Mutating a nanobody against an LprI family protein

The target was a lysozyme inhibitor LprI family protein from Verrucomicrobiaceae.

Target sequence: MSIRPLFFSTLLLAGTIAPSSAQTQQEMNAEAVAAFTKADKELNEVYAKVLDVLDDEAKEKLKRSQRAWVLFRDSEADFRADAEARGGSMWPLVHEGIRASLTQERVKALKQYLIEDKEK

Starting nanobody, numbered sequentially rather than by an antibody scheme: EVQLVESGGGVVQPGGSLRLSCVASRITVGDHFMAWYRQTPGNQRDWLATIATSGRTYYADSVKGRFTVSRDNAKNTVYLQMNSLRPEDTALYYCRDINMLYWGQGTLVTVSS

The two are predicted to dock like this:
């Protein structure tokens, strides 16, 4: 007597948005990953420049702040993408788009510390 | 307080053209994935077109070759050029910011003889 595994029907919880074709969605998801990667590269460059102008005590505080901020960014993106598209084909697009936008905001915030140093 | 304001909807005969505009505030449209959707009563919103941050464009099969999404970053505006309109294109048309999950209020397009 063989026991077959139950077939799980995954209920798609895509809100009011109809999914695009699978190939088109994959291309848009890859574009969103590229947008995040570009923003993340700029963040790492600006972060390194800010570390270079800080004394040792301030460097340590910024390192702690940045670690906490990265956790916040990624947790916030998880939460927002789930609220919109949990388990759906759009989840990666929304997730990476939010990560990119939050990372761009962080870049802008960190650049303020370079402006102050240059004016001295 | 992001706002997306669509305009350019109206009544047009089959085979006609319309250009929709979506003016954004408090975001920079060139930094976000911006999209157009449409909705008929009793149905979910259907994706039509997306313009990525790179400027690359993507289209649903139902509108490919007839609709063109574009943007003007200086005006912070996204456009949908709709050509060869058909009665089944009658719907409420929405602009969306995918990165921040904002919707506009919609603009009505009616295609009738």
């Amino acid at each position: 007597m063989s026991i077959r595994p139950l077939f799980f029907s995954t209920l798609l919880l895509a809100g009011t948005i109809a999914p695009s074709s699978a190939q088109t969605q994959q291309e848009m998801n890859a574009e969103a990953v590229a947008a995040f990667t570009k923003a993340d590269k700029e963040l790492n460059e600006v972060y390194a420049k800010v570390l270079d102008v800080l004394d040792d005590e301030a460097k340590e505080k910024l390192k702690r702040s940045q670690r906490a901020w990265v956790l916040f960014r990624d947790s916030e993106a998880d939460f927002r993408a789930d609220a919109e598209a949990r388990g759906g084909s759009m989840w990666p697009l929304v997730h990476e788009g939010i990560r990119a936008s939050l990372t761009q905001e962080r870049v802008k915030a960190l650049k303020q510390y370079l402006i102050e140093d240059k004016e001295k | 307080e992001v706002q997306l304001v669509e305009s350019g909807g109206g009544v047009v005969q089959p085979g006609g053209s319309l250009r929709l505009s979506c003016v954004a505030s408090r975001i920079t449209v060139g930094d976000h994935f911006m999209a157009w959707y449409r909705q008929t009563p009793g149905n979910q919103r259907d994706w039509l077109a997306t313009i990525a941050t790179s400027g690359r464009t993507y289209y649903a099969d139902s509108v490919k070759g007839r609709f063109t999404v574009s943007r003007d970053n200086a005006k912070n505006t996204v456009y949908l050029q709709m050509n060869s309109l058909r009665p089944e294109d009658t719907a409420l048309y929405y602009c969306r910011d995918i990165n921040m999950l904002y919707w506009g209020q919609g603009t009505l397009v009616t295609v009738s003889s």

All structures and binding outcomes here were predicted by computer, not measured at the bench.

1. Changing threonine 50 to serine in CDR2 and isoleucine 98 to lysine in CDR3 was predicted to impair binding severely. In the starting design, binder Thr50 rested against target Met28, and binder Ile98 against target Leu93 and Val94. The variant could not be placed reliably on the target. A charged lysine would plausibly be a poor partner for those two hydrophobic neighbors, but the mutations were not tested separately. The starting design remained the incumbent, the best design so far.

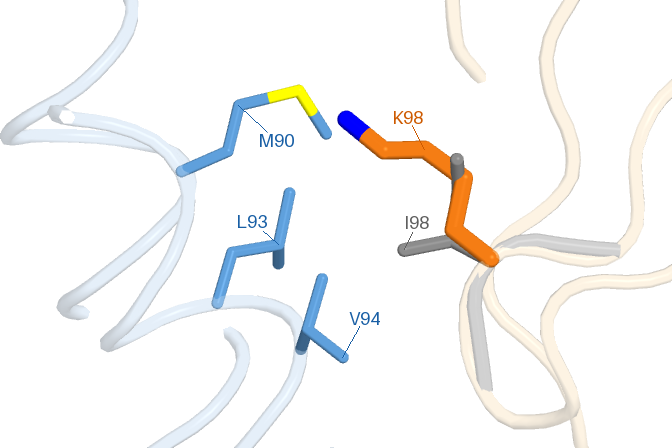
Isoleucine 98 to lysine, overlaid on the earlier pose near target Met90, Leu93 and Val94, with the old side chain gray, the new one orange and target residues blue. Here and below, any dashes link polar atoms that lie close in one sampled model; the discussion ignores those that don't recur across predictions.

2. Changing tyrosine 58 to phenylalanine in CDR2 was computed to be favorable. Both rings lay against target Thr24, Glu27, Met28 and Glu31, and in the variant binder Arg56 gained a salt bridge to target Glu27. The ring seemed to be the useful part of the side chain, and removing its hydroxyl may have let the nearby charged groups pair more easily. This variant became the incumbent.

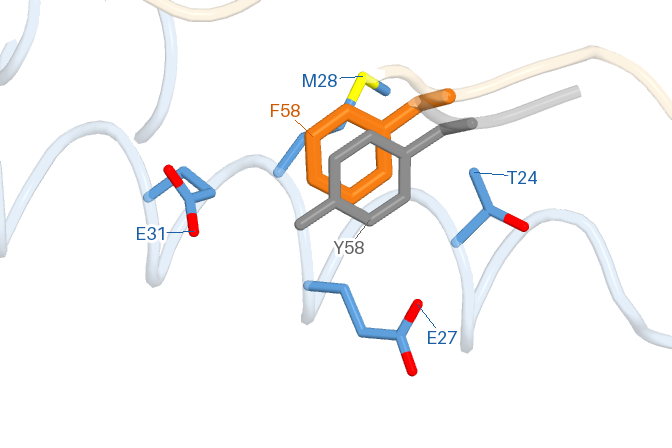
Tyrosine 58 to phenylalanine, beside target Thr24, Glu27, Met28 and Glu31.

3. A variant combining phenylalanine 33 to glycine in CDR1 with arginine 96 to isoleucine in CDR3 underperformed the incumbent in silico. Binder Phe33 had covered target Glu31, Ala32 and Leu93, while binder Arg96 had formed a salt bridge with target Glu84. Neither replacement held a consistent contact, and the nanobody shifted, bringing its Gln44 against target Thr16 and its Trp47 against target Ser20. The lost ring, the lost charge pair or both could have been responsible.

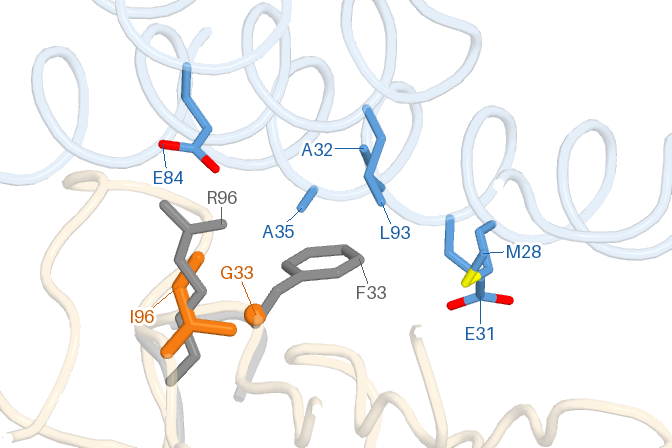
Phenylalanine 33 to glycine and arginine 96 to isoleucine, with target Glu31, Ala32, Glu84 and Leu93.

4. Mutating phenylalanine 33 to tyrosine was computed to be strongly unfavorable. Where the original ring had met target Glu31, Ala32 and Leu93, no dependable binding arrangement emerged. Tyrosine adds only a hydroxyl, which suggested a snug site with little room for a polar group at the ring's tip. Burying a hydroxyl is generally costly unless a new hydrogen bond replaces those it made with water.

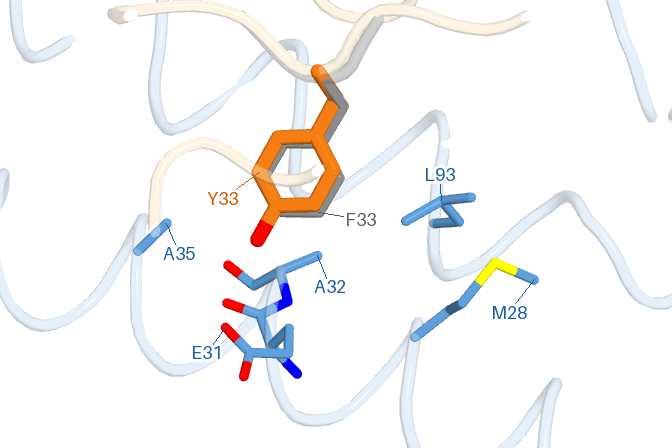
Phenylalanine 33 to tyrosine, among target Met28, Glu31, Ala32, Ala35 and Leu93.

5. Together, phenylalanine 33 to methionine and phenylalanine 58 to tyrosine were predicted to impair binding. In a shifted pose, binder Met33 kept target Ala32 and Leu93 but exchanged Glu31 for Met28. The restored binder Tyr58 hydrogen-bonded to target Glu31, and the backbone of binder Asp31 to target Gln104, yet binder Arg56 lost its salt bridge to target Glu27. New hydrogen bonds were thus no guarantee of improvement. Because this variant also undid an earlier gain, methionine's own effect was unclear.

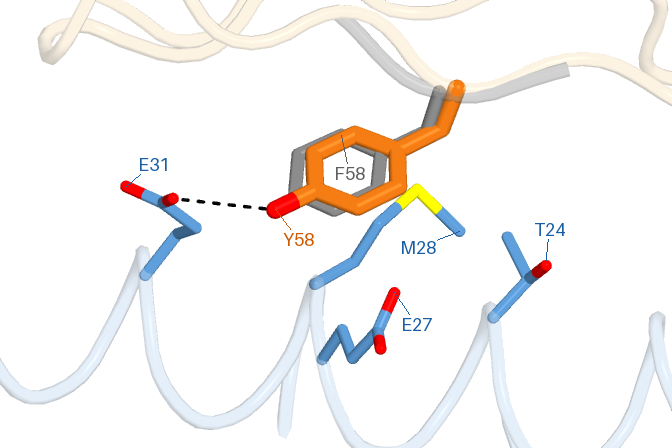
Phenylalanine 58 to tyrosine, beside target Thr24, Glu27, Met28 and Glu31.

6. With alanine 52 to tyrosine in CDR2, the design underperformed in silico. The alanine had touched only target Glu31, whereas the tyrosine also reached Met28, Ala32 and Leu93 and hydrogen-bonded to the Met28 backbone. Binder Phe33 left target Glu31 and picked up Gly97, binder Thr50 lost target Met28, and binder Arg56 lost its bridge to target Glu27. The large ring probably competed for surface that its neighbors already used.

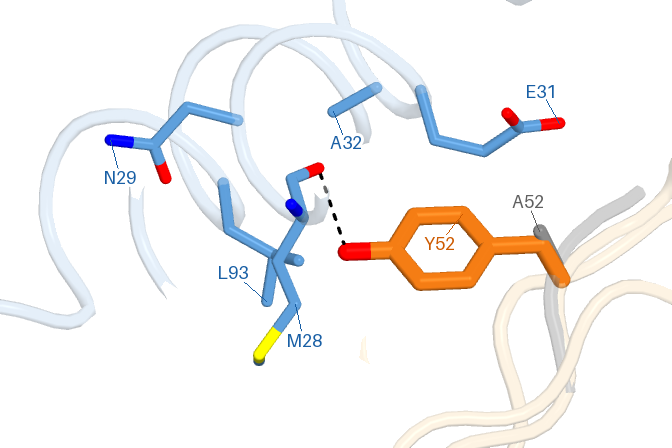
Alanine 52 to tyrosine, with target Met28, Asn29, Glu31, Ala32 and Leu93.

7. Pairing phenylalanine 33 to leucine with phenylalanine 58 to arginine was computed to be highly unfavorable. Between them, the two rings had covered target Thr24, Glu27, Met28, Glu31, Ala32 and Leu93. The variant had no trustworthy pose from which to read new contacts. Arginine might look attractive beside two glutamates, but any such attraction apparently failed to make up for losing both flat aromatic surfaces.

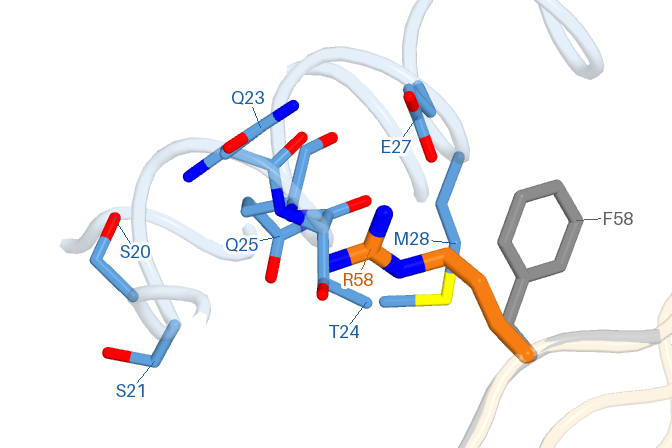
Phenylalanine 58 to arginine, overlaid on the earlier pose near target Thr24, Glu27 and Met28.

8. Changing aspartate 31 to asparagine in CDR1 left predicted binding about the same. The aspartate had only grazed target Gln104, and the asparagine brushed target Ser101 and Gln104 just as lightly. A negative charge seemed to matter little at this edge of the interface, and the incumbent was kept.

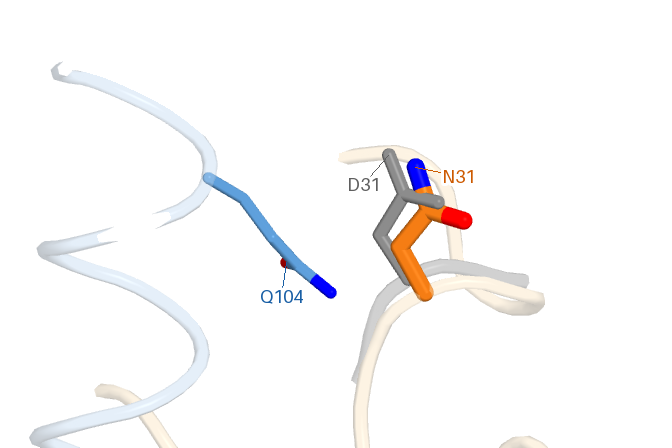
Aspartate 31 to asparagine, near target Gln104.

9. The mutation of phenylalanine 33 to tryptophan was predicted to impair binding. The larger ring retained target Glu31, Ala32 and Leu93 and added Met28. However, binder Ala52 and Arg56 no longer lay against target Glu31, and binder Asn99 lost its hydrogen bond to target Ser101. The extra bulk appeared to be accommodated at the expense of contacts in the other two loops.

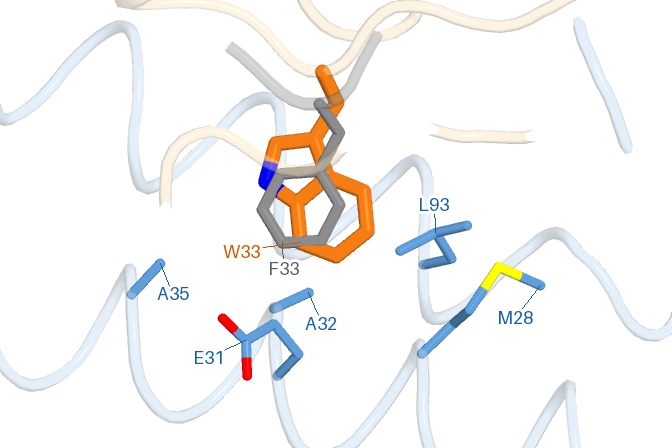
Phenylalanine 33 to tryptophan, among target Met28, Glu31, Ala32, Ala35 and Leu93.

10. A variant carrying aspartate 31 to asparagine and phenylalanine 33 to glycine underperformed by a wide margin in silico. Its position on the target was too uncertain to interpret. Since the asparagine alone had been neutral, the likely cause was removal of the ring that met target Glu31, Ala32 and Leu93. Glycine offers no side chain to fill that space and can also loosen the backbone.

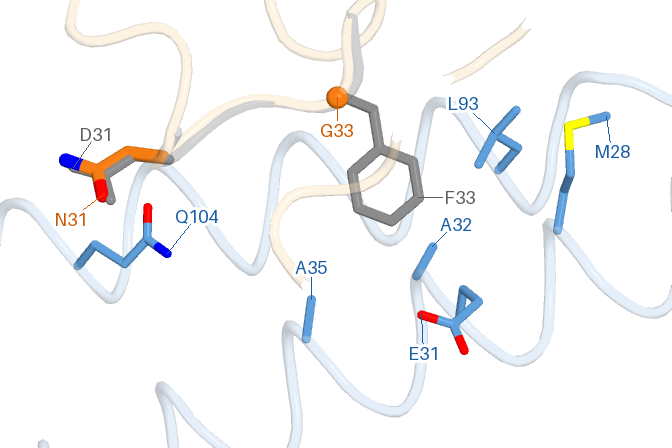
Phenylalanine 33 to glycine and aspartate 31 to asparagine, overlaid on the earlier pose near target Glu31, Ala32, Leu93 and Gln104.

11. Mutating tyrosine 59 to proline in CDR2 was computed to be roughly neutral. The tyrosine had made only glancing contact with target Thr24, and the proline made none that persisted. Unlike its neighbor Phe58, this binder residue seemed to contribute little to the interface, which may explain why such a drastic substitution was tolerated. It was not carried forward.

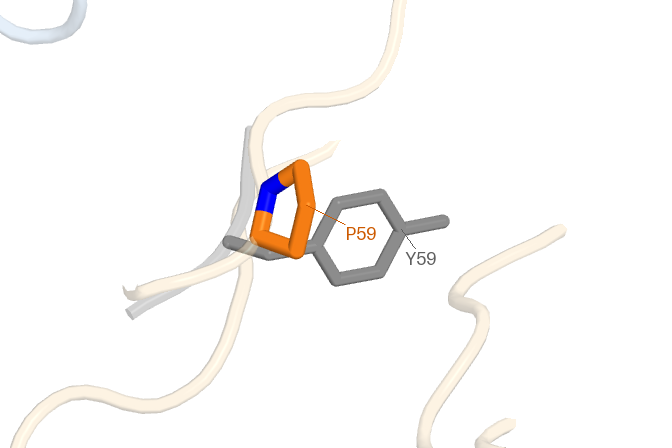
Tyrosine 59 to proline, with no target residue close enough to be drawn.

12. With arginine 96 to histidine in CDR3, the variant outperformed the incumbent in silico. The arginine had lain against target Glu84 and formed a salt bridge with it, and the histidine made a hydrogen bond to the same residue. A shorter, less flexible side chain may have engaged the carboxylate at a lower cost in lost motion and hydration, although the contacts alone did not explain the gain. This became the incumbent, carrying Phe58 and His96.

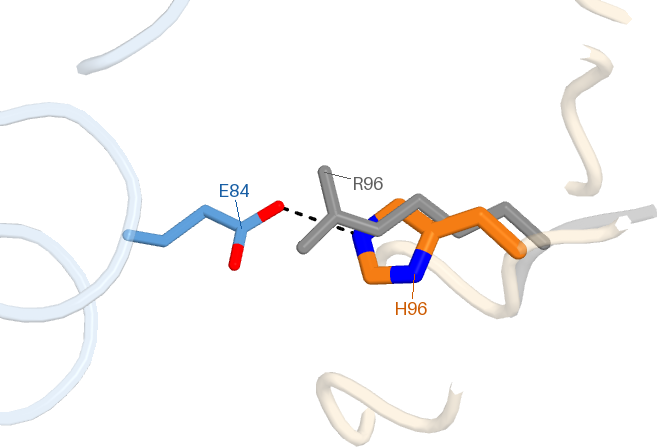
Arginine 96 to histidine, beside target Glu84.

13. Changing aspartate 31 to serine made no appreciable difference in silico. Marginal contact with target Gln104 became marginal contact with Ser101 and Gln104, as it had with asparagine. Small polar side chains looked interchangeable at this binder position, and the aspartate stayed.

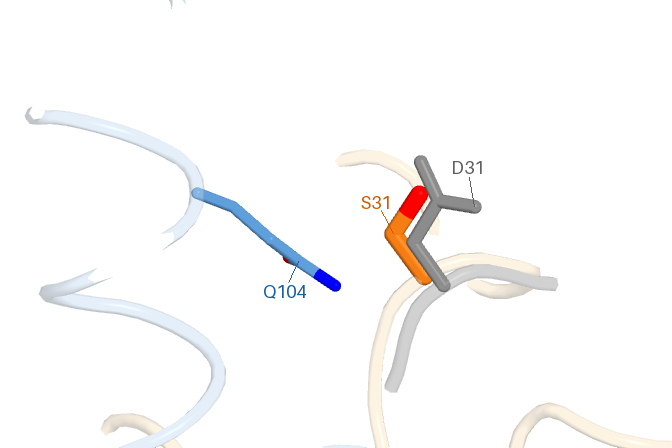
Aspartate 31 to serine, near target Gln104.

14. The CDR3 mutations asparagine 99 to aspartate and methionine 100 to histidine were jointly computed to be unfavorable. Binder Asn99 had sat against target Gly97, hydrogen-bonding to its backbone and to target Ser101. The aspartate kept the Ser101 bond but left Gly97, instead touching target Ile98 and bonding through its own backbone to target Arg80. Binder residue 100 remained peripheral, moving from target Glu105 toward Arg80 and Glu84. Gains elsewhere, including a salt bridge from binder Asp31 to target Lys108, did not compensate. Aspartate lacks the amide that can donate a hydrogen bond to a backbone carbonyl, a plausible cost, though the histidine could also have contributed.

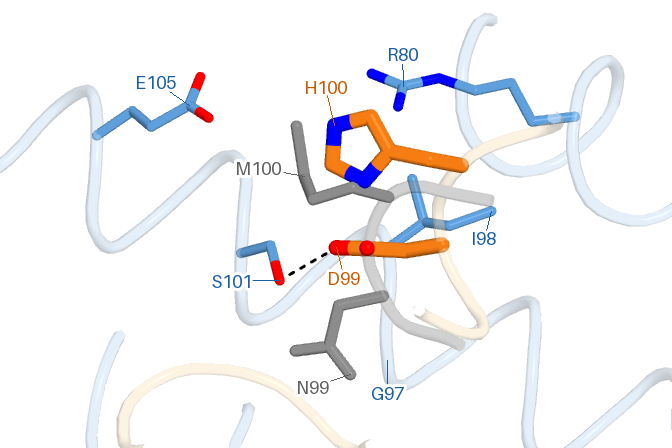
Asparagine 99 to aspartate and methionine 100 to histidine, with target Arg80, Gly97, Ile98, Ser101 and Glu105.

15. Mutating phenylalanine 58 to leucine was predicted to impair binding greatly. The leucine kept target Thr24 and Met28 and added Gln25, but no longer reached Glu27 or Glu31. The pose moved: binder Ala52 slid from target Glu31 to Met28, binder Trp47 lost target Met28, and binder Ile98 lost target Leu93. Hydrophobicity alone was apparently insufficient, and a broad, flat ring may have been needed to seat the nanobody along this helix.

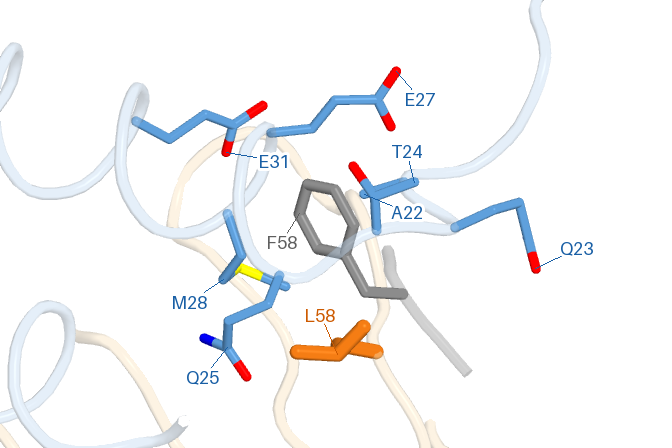
Phenylalanine 58 to leucine, with target Thr24, Gln25, Glu27, Met28 and Glu31.

16. Combining threonine 50 to glycine in CDR2 with leucine 101 to glycine in CDR3 was predicted to improve binding. Binder Thr50 had contacted target Met28, and binder Leu101 had leaned on target Arg80, Glu84 and Ile98. Afterward Gly50 had no lasting contact and Gly101 only skimmed target Glu84, while binder Phe33 moved from target Glu31 and Ala32 onto Met28. Trimming may have made room for that ring to reach a hydrophobic partner, or relieved an awkward fit of leucine against charged residues. Neither mutation was tested alone, and both entered the new incumbent.

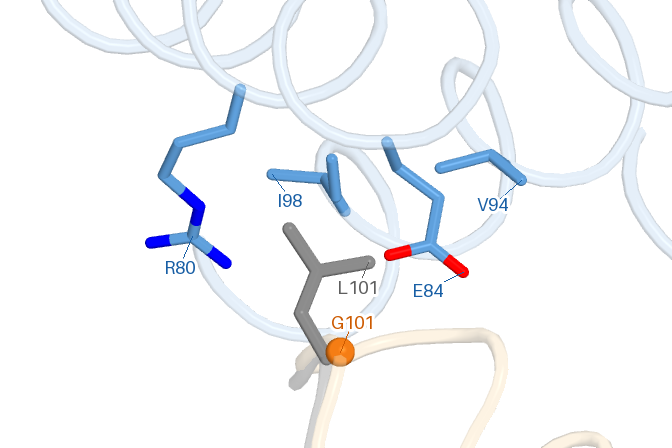
Leucine 101 to glycine, near target Arg80, Glu84, Val94 and Ile98.

17. The variant with asparagine 99 to serine underperformed in silico. The serine still touched target Gly97, but the hydrogen bonds to that residue's backbone and to target Ser101 were gone. A new bond from binder Asp61 to target Ser20 did not offset them. Though polar, serine was probably too short to span the partners that the amide had linked.

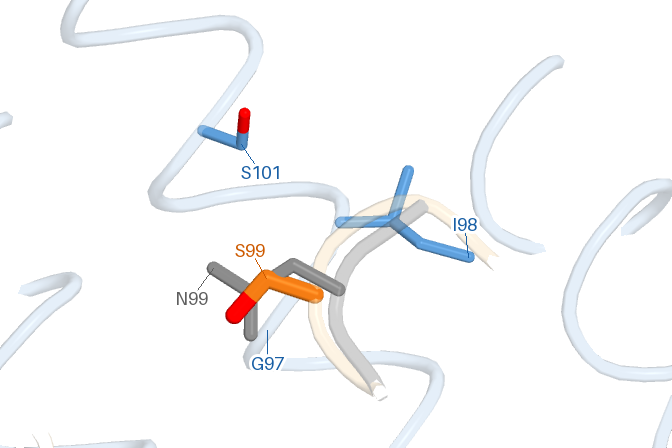
Asparagine 99 to serine, beside target Gly97, Ile98 and Ser101.

18. Changing alanine 52 to proline was computed to be unfavorable. The proline touched target Glu31 just as alanine had, but binder Arg56 stopped resting on that glutamate. Farther away, binder His96 settled against target Glu84, and binder Asn99 traded its hydrogen bonds to target Gly97 and Ser101 for one from its own backbone to Ser101. Proline's rigid ring may have caused small adjustments that spread across the interface.

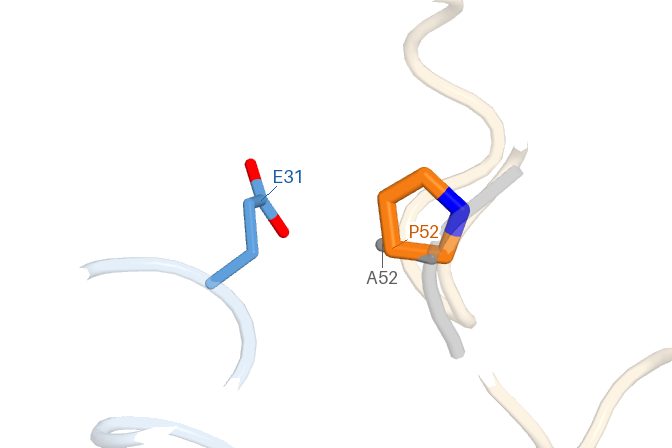
Alanine 52 to proline, beside target Glu31.

19. Introducing isoleucine 98 to threonine along with glycine 101 to glutamate was predicted to impair binding sharply. Binder Thr98 still met target Leu93 and Val94, though with a smaller, more polar side chain. In a shifted pose, binder Glu101 pressed against target Arg80, Glu84, Val94 and Ile98, where glycine had made almost no contact. It formed a salt bridge with Arg80 but sat close to the negative charge of Glu84. Repulsion, renewed crowding and weaker hydrophobic contact were all possible causes.

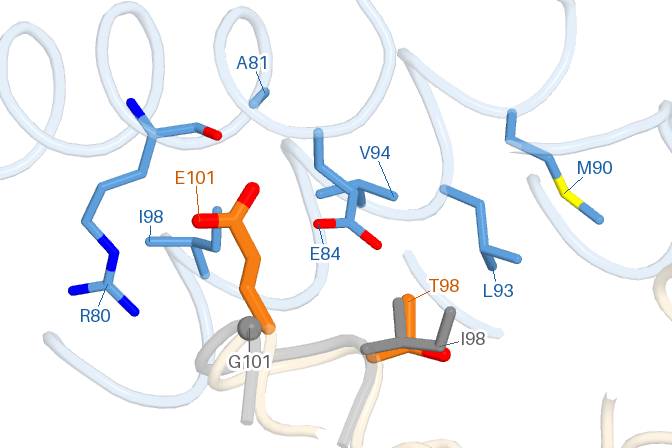
Glycine 101 to glutamate and isoleucine 98 to threonine, with target Arg80, Glu84, Leu93, Val94 and Ile98.

The best design overall was variant 16, which far outperformed the starting nanobody in silico and had a confidently predicted interface. It carried threonine 50 to glycine, tyrosine 58 to phenylalanine, arginine 96 to histidine and leucine 101 to glycine.

Final sequence: EVQLVESGGGVVQPGGSLRLSCVASRITVGDHFMAWYRQTPGNQRDWLAGIATSGRTFYADSVKGRFTVSRDNAKNTVYLQMNSLRPEDTALYYCHDINMGYWGQGTLVTVSS

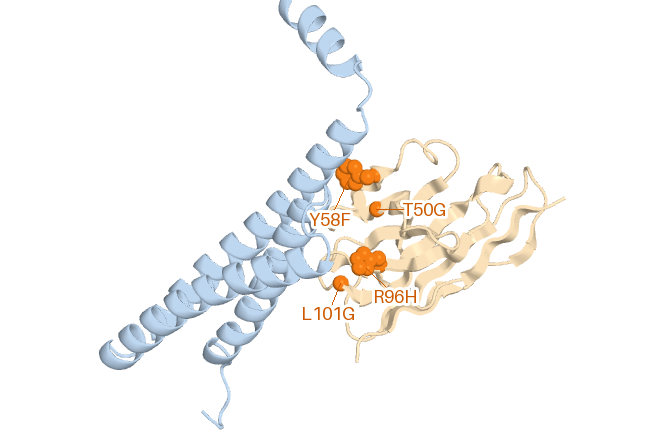
The whole final complex, with the target pale blue, the binder pale orange and side chains that differ from the start shown as orange spheres.

The predictions favored a binder that surrounded target Met28 with aromatic rings: Phe33, which also reached target Leu93; framework Trp47, which also reached target Met90 and was never varied; and Phe58, which extended over target Thr24, Glu27 and Glu31. Phenylalanine did better than tyrosine or tryptophan at position 33, and better than tyrosine or leucine at 58. Binder Ile98 supplied a hydrophobic partner for target Leu93 and Val94, although it was replaced only in double mutants.

Around that core, the favored design made well-placed polar contacts. Binder Ser54 hydrogen-bonded to target Glu31, binder Arg56 paired with target Glu27 and Glu31, binder His96 bonded to target Glu84, and the amide of binder Asn99 linked target Gly97 and Ser101. The predictions also favored alanine at binder position 52 and glycines, taken together, at 50 and 101, while positions 31 and 59 were indifferent to the changes tried. They argued against removing either phenylalanine ring, adding bulk or rigidity at 52, or shortening Asn99 and, less certainly, against a polar or charged residue at 98 or an acidic one near target Glu84.